The starting design was a small helical binder of 76 residues with an acidic N-terminal tail, and it had no well-defined position on its target. That target was ClpS, a bacterial adapter protein that delivers substrates to the ATP-dependent Clp protease.

Target sequence: MPATPPTPADPRHDAQVAVEDRTRAERPRRWKVVLHNDDYTTMAFVVHVLVTHFDKSPAEATHVMLQVHHKGSGVAGVYPRDVAETKVADVTAEARANEMPLKVTAEAE

Starting design: DEEEEFDWEEHSEELRELAAYMLALMTGEDAEEIQEALSEEGWEEFIEFLQRLMQGKESNEEAEEYLREKLEELLQ

All structures and outcomes described here were computed, with binding estimated from a modelled interface and never measured. Each variant was made by mutating the best design so far and was then compared with it.

The first variant, E14I, ranked worse than the starting design. It exchanged a glutamate in the binder's first helix for a branched hydrophobic residue. Neither sequence settled reliably on the target, so no contact could account for the difference.

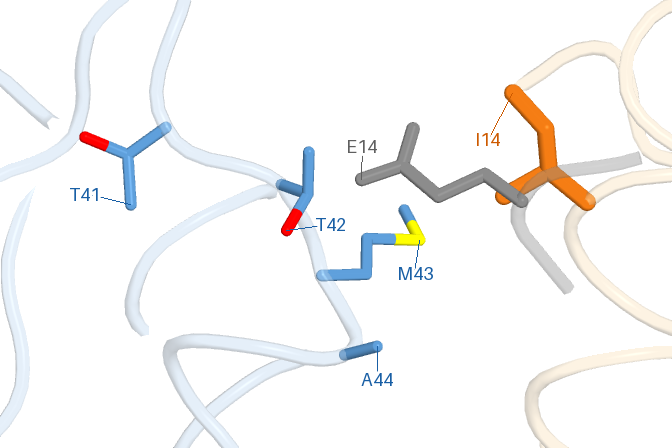
E14I near target Thr42, Met43 and Ala44, with the old side chain in gray, the new one in orange and the target's residues in blue. Here and below, any dashes link polar atoms that lie close in one sampled model; the text counts only contacts that most of the models share.

Combining L50H and M54Q was predicted to diminish binding. Both mutations made the binder's third helix more polar, which may have removed greasy surface useful for folding or docking. The binder's placement remained uncertain, and the two effects could not be separated.

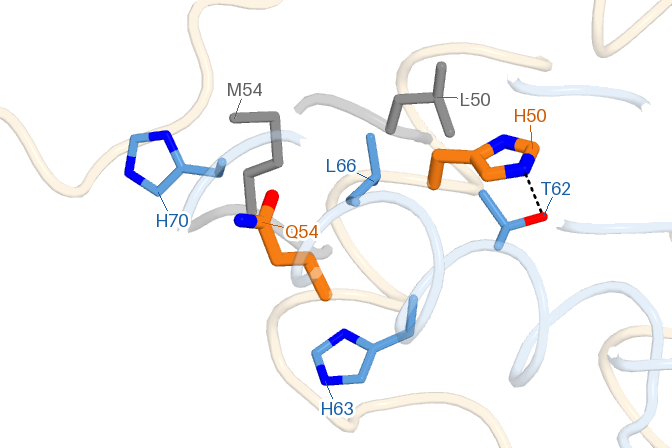
L50H and M54Q with target Thr62, His63, Leu66 and His70.

A variant carrying L18W and L53Q also ranked worse. It put a bulky indole on the first helix and a polar amide on the third, each in place of leucine. Again there was no dependable model of the complex from which to read a cause.

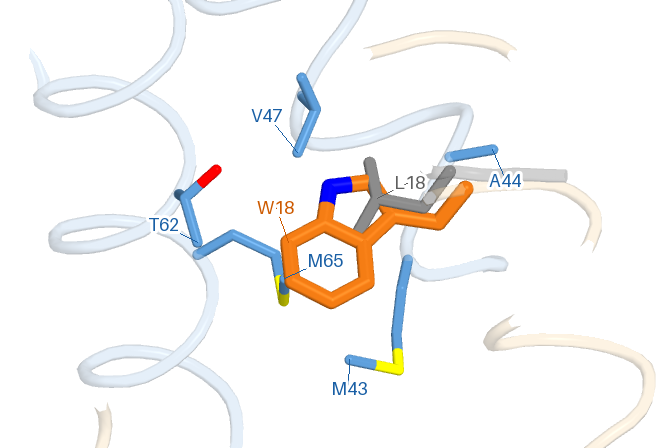
L18W with target Met43, Ala44, Val47, Thr62 and Met65.

Y21M was predicted to boost binding greatly, and it became the best design so far. The binder now took up a defined position, with Met21 of its first helix resting against target Ala44 and His48. A flexible, nonpolar methionine may have fitted this helical surface more readily than the rigid tyrosine ring did in the starting sequence, although the original residue offered no reliable contacts for comparison.

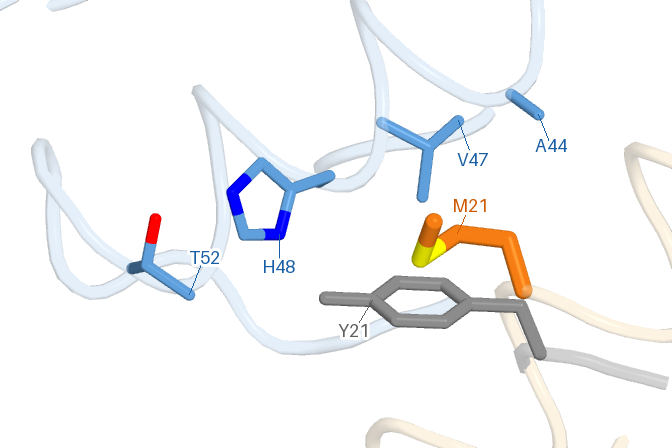
Y21M with target Ala44, Val47, His48 and Thr52.

With D1N and E44R added, the design was expected to be a much weaker binder. Neither Asp1, at the tip of the binder's tail, nor Glu44, in its third helix, had made lasting contact with the target, yet the defined docking disappeared. Both mutations made the binder less negative, but the contacts did not explain the result.

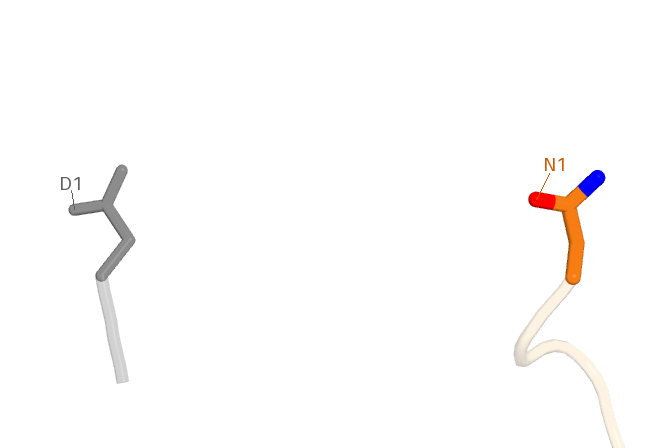
D1N, with the variant laid onto the earlier design's pose and no target residue near enough to be drawn.

The single mutation L15A ranked worse. Position 15, in the binder's first helix, had no persistent target contact as either leucine or alanine. Elsewhere, however, binder Glu14 lost its hydrogen bond to the backbone of target Met43, and binder Leu25 came away from target Val47. The larger leucine probably helped to hold the helix in place, a reminder that a residue can support an interface without belonging to it.

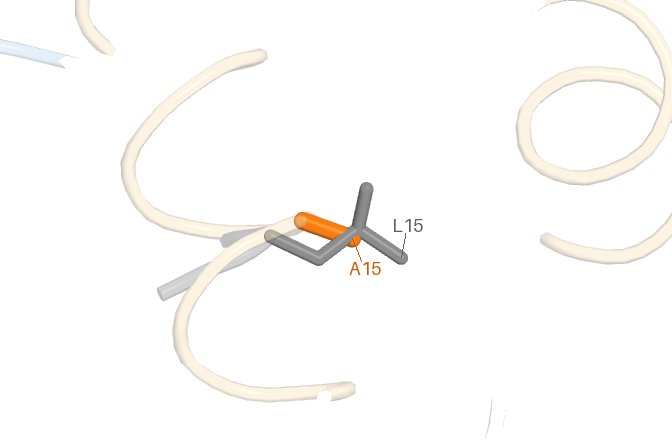
L15A, with no target residue close enough to be shown.

E14D together with L18Y ranked far better, and both mutations were carried forward alongside Met21. The shorter Asp14 did what the glutamate had done, lying against target Met43 and hydrogen bonding to its backbone. Binder Leu18 had touched target Met43, Val47 and Met65, whereas Tyr18 lay against Val47, Thr62 and Met65 and formed a hydrogen bond to Thr62. Tyrosine seemed well suited to this mixed patch, offering a ring to the nonpolar side chains and a hydroxyl to the threonine, but the gain could be credited only to the pair.

The rest of the first helix adjusted as well. Binder His11 and Leu15 met target Met43 as binder Trp8 left it, binder Met22 moved from target Thr62 to Pro58, and binder Leu25 lost touch with target Val47.

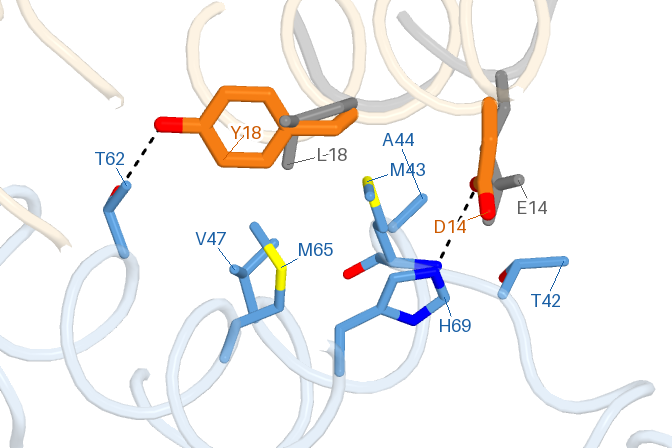
L18Y and E14D with target Thr42, Met43, Val47, Thr62 and Met65.

Introducing E5D and L50K was predicted to diminish binding sharply, and the binder no longer docked in a definite way. Glu5, in the binder's tail, had only grazed target His70, while binder Leu50 had rested on target Leu66. Placing a charged lysine at a leucine-to-leucine contact was the more plausible cause, though the tail mutation may have contributed.

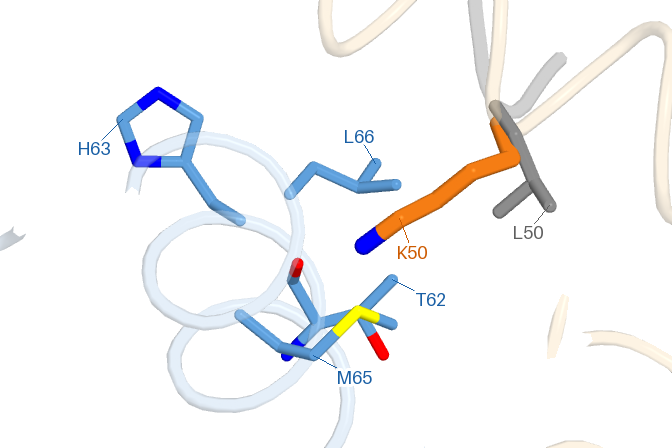
L50K with target Thr62, His63, Met65 and Leu66, the variant laid onto the earlier design's pose.

On its own, L50Y ranked far worse. The contact with target Leu66 gave way to a complex with no settled arrangement. Tyrosine retains plenty of nonpolar surface, so the result suggested that binder position 50 depended on the size and shape of leucine as well as on its hydrophobicity.

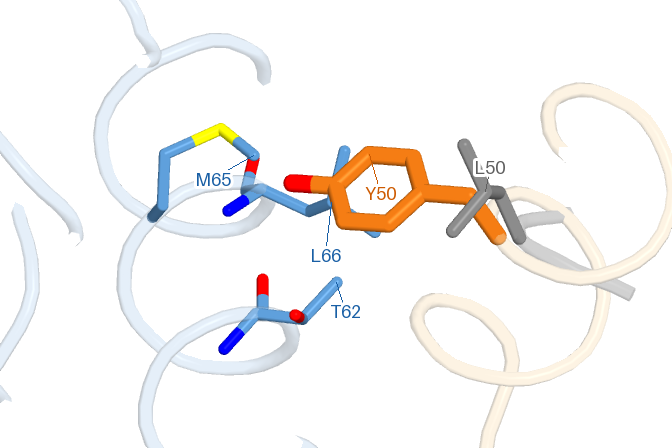
L50Y with target Thr62, Met65 and Leu66, the variant overlaid on the earlier design's pose.

The variant with F6Y and L53D was expected to be a far weaker binder, and it could not be placed reliably. Phe6, in the binder's tail, had nestled against target Met43, His69 and His70, and binder Leu53 had covered target Thr62 and His63. Aspartate offers little nonpolar surface and is costly to shield from water, making it the likelier culprit. The added hydroxyl at position 6 was never tested alone.

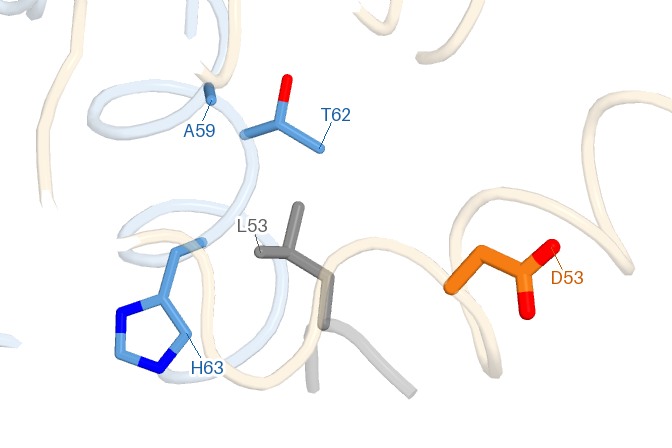
L53D with target Ala59, Thr62 and His63, the variant laid onto the earlier design's pose.

E5Q paired with E64K likewise ranked far worse. Binder Glu5 had been marginal to the interface, but Glu64, in the binder's fourth helix, had lain against target Ala59 and made hydrogen bonds to its backbone and to target Ser57. The start of a helix, as found here on the target, typically exposes backbone NH groups that welcome a carboxylate. Lysine cannot accept such bonds and carries the opposite charge, which may explain why the docking became indeterminate.

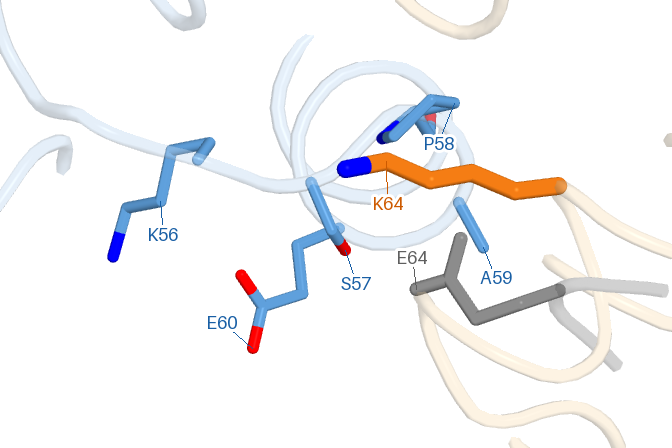
E64K with target Lys56, Ser57, Pro58, Ala59 and Glu60, the variant overlaid on the earlier design's pose.

A large drop in predicted binding followed D14T. Binder Asp14 had been hydrogen bonded to the backbone of target Met43, at the start of another target helix, and with threonine no clear binding position remained. Threonine is uncharged, and its β-branching is somewhat unfavorable within a helix. Either property could have mattered, but this isolated mutation did show that the model was sensitive to position 14.

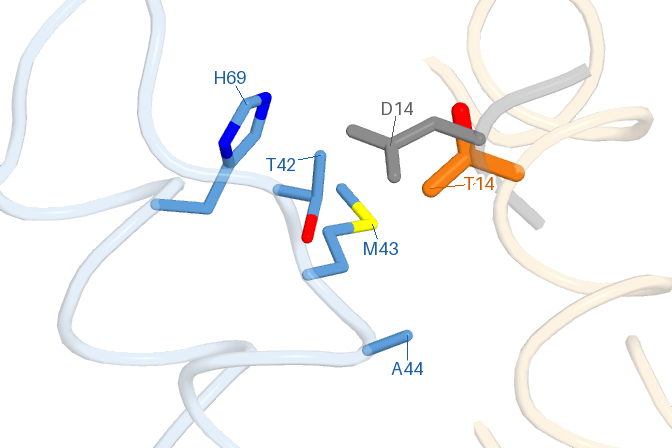
D14T with target Thr42, Met43, Ala44 and His69.

Y18W with L25F ranked far worse. Binder Trp18 still reached target Val47 and Thr62 and now touched Met43 and Ala44, but it gave up the contact with Met65 and the hydrogen bond to Thr62. Binder Met22 also lost target Pro58, while position 25 made no steady contact before or after. The larger indole, lacking tyrosine's hydroxyl, may have seated the helix less well, although an indirect effect of Phe25 could not be excluded.

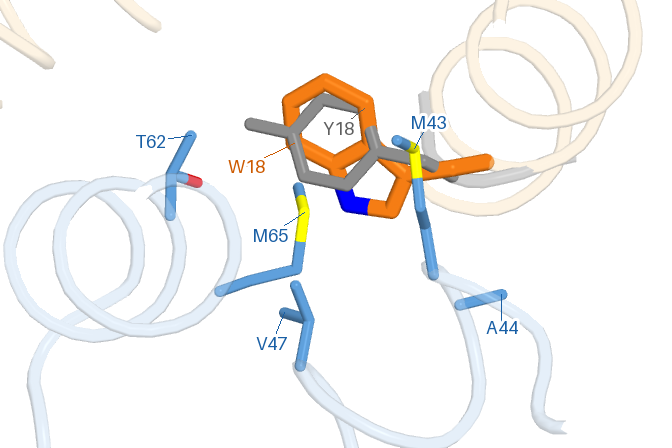
Y18W with target Met43, Ala44, Val47, Thr62 and Met65.

D14E and E64D left predicted binding essentially unchanged, and they were not adopted. Binder Glu14 stayed against target Met43 but lost the backbone hydrogen bond. Binder Asp64 kept the hydrogen bonds to target Ser57 and the Ala59 backbone while giving up its packing against Ala59, which binder Leu53 now touched. Unless opposing effects cancelled, both positions tolerated either acidic residue, and the negative charge at position 14 may have mattered more than that particular hydrogen bond.

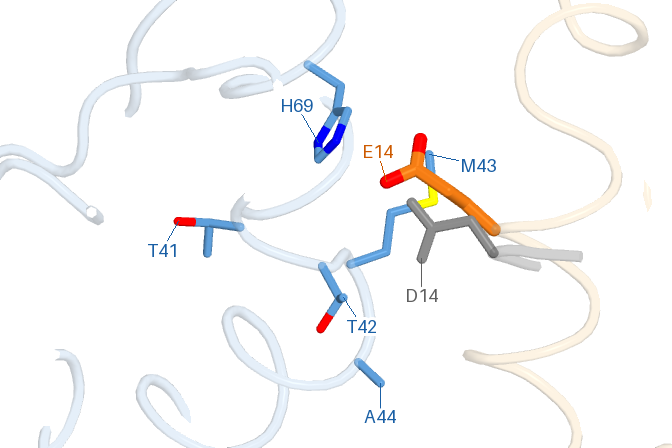
D14E with target Thr41, Thr42, Met43, Ala44 and His69.

Making E17I and L50V together was predicted to diminish binding greatly and left the binder's position unresolved. Binder Glu17 had only brushed target Thr42 and Ala44, whereas binder Leu50 had made a firm contact with target Leu66. Valine is shorter and less favorable in a helix, so it may have failed to fill that space, though the loss of the charge at position 17 was another possible cause.

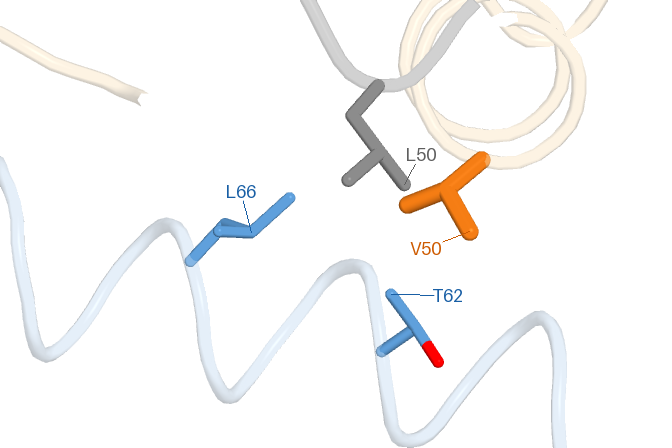
L50V with target Thr62 and Leu66.

The combination of D14N and L50M ranked far worse. Conservative as both mutations were, the model no longer gave a stable arrangement in which binder position 14 met target Met43 and position 50 met target Leu66. Asparagine keeps the shape of aspartate without its charge, and methionine keeps the hydrophobicity of leucine without its branched shape. The outcome agreed with earlier results at both positions but could not be assigned to either.

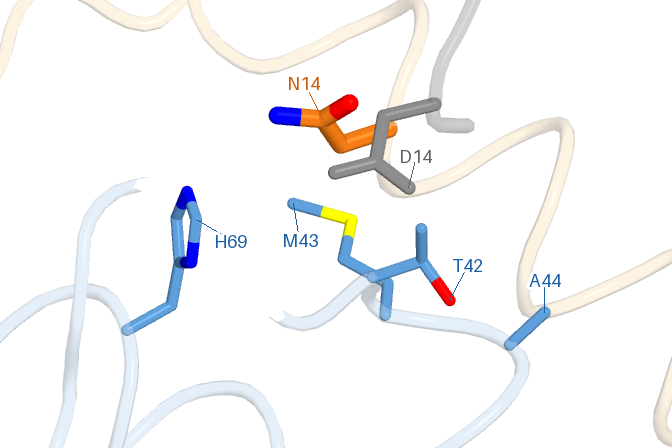
D14N with target Thr42, Met43, Ala44 and His69, the variant laid onto the earlier design's pose.

D14V with Y18L was expected to give a much weaker binder, and this variant too lacked a trustworthy docking. Its nonpolar side chains could not reproduce the hydrogen bonds from binder Asp14 to the target Met43 backbone or from binder Tyr18 to target Thr62. Because Leu18 had been compatible with docking when position 14 was glutamate, the missing carboxylate was the stronger suspect.

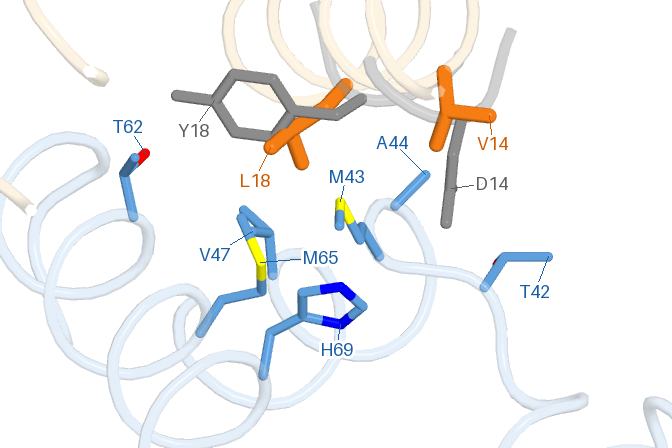
Y18L and D14V with target Thr42, Met43, Val47, Thr62 and Met65.

M21Y combined with N60P ranked better and replaced the best design so far. Binder Met21 had by then been lying on target Ala44 and Val47, while the restored Tyr21 lay on Val47 and His48 and hydrogen bonded to His48. In the binder's fourth helix, Asn60 had made no lasting contact, but Pro60 fitted against target Ala59, Glu60 and His63. Proline is often well tolerated at the start of a helix, and here its ring supplied a compact nonpolar surface. Binder Leu53 also gained target Leu66, while binder Phe6 lost target His70 and binder Leu15 lost target Met43.

Both mutations made new contacts, so neither could be given sole credit. Since replacing Tyr21 had earlier been strongly favored, its return suggested that the value of this residue depended on the rest of the interface.

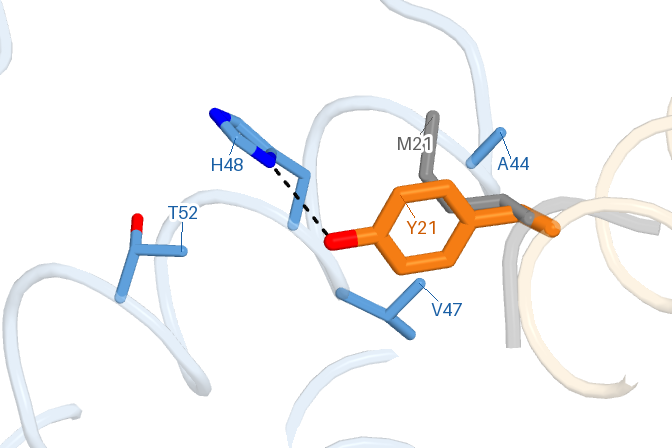
M21Y with target Ala44, Val47, His48 and Thr52.

This variant was the best overall. It differed from the starting design by E14D, L18Y and N60P, ranked far better than it, and had a confidently predicted interface.

Final design: DEEEEFDWEEHSEDLREYAAYMLALMTGEDAEEIQEALSEEGWEEFIEFLQRLMQGKESPEEAEEYLREKLEELLQ

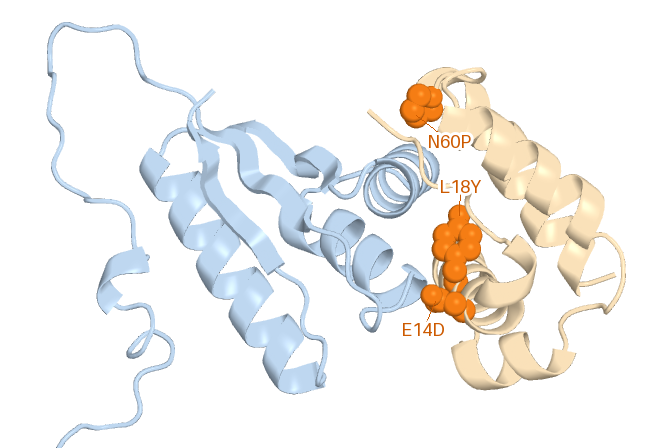
The final complex, with the target in pale blue, the binder in pale orange and the side chains that differ from the start as orange spheres.

Taken together, the predictions favored a binder that covered two target helices with nonpolar side chains and set an acidic residue at the start of each. Binder position 14 served this role beside target Met43, and position 64 beside target Ser57 and Ala59. Aspartate and glutamate both appeared acceptable at these positions. Between them, binder Tyr18 spanned target Met43, Val47, Thr62 and Met65 and hydrogen bonded to Thr62. Binder position 21, facing target Val47 and His48, accommodated methionine or tyrosine according to context, and the best model paired tyrosine there with proline at position 60.

The favored nonpolar surface centered on binder Leu50 and Leu53, which met target Leu66 along with binder Trp8 and Met54. At its edges, binder Phe6 lay on target Met43 and His69, binder Met22 and Leu67 on target Pro58, and binder Leu25 on target Val51, although not all of these positions were varied. Binder Glu61 remained close to the like charge of target Glu60, a possible liability that went untested.

The predictions argued most directly against threonine at binder position 14, tyrosine at position 50 and alanine in place of the supporting Leu15. Paired mutations also counseled against any other uncharged residue at 14, any other replacement of Leu50, tryptophan at 18, polar residues at 53 and a positive charge at 64.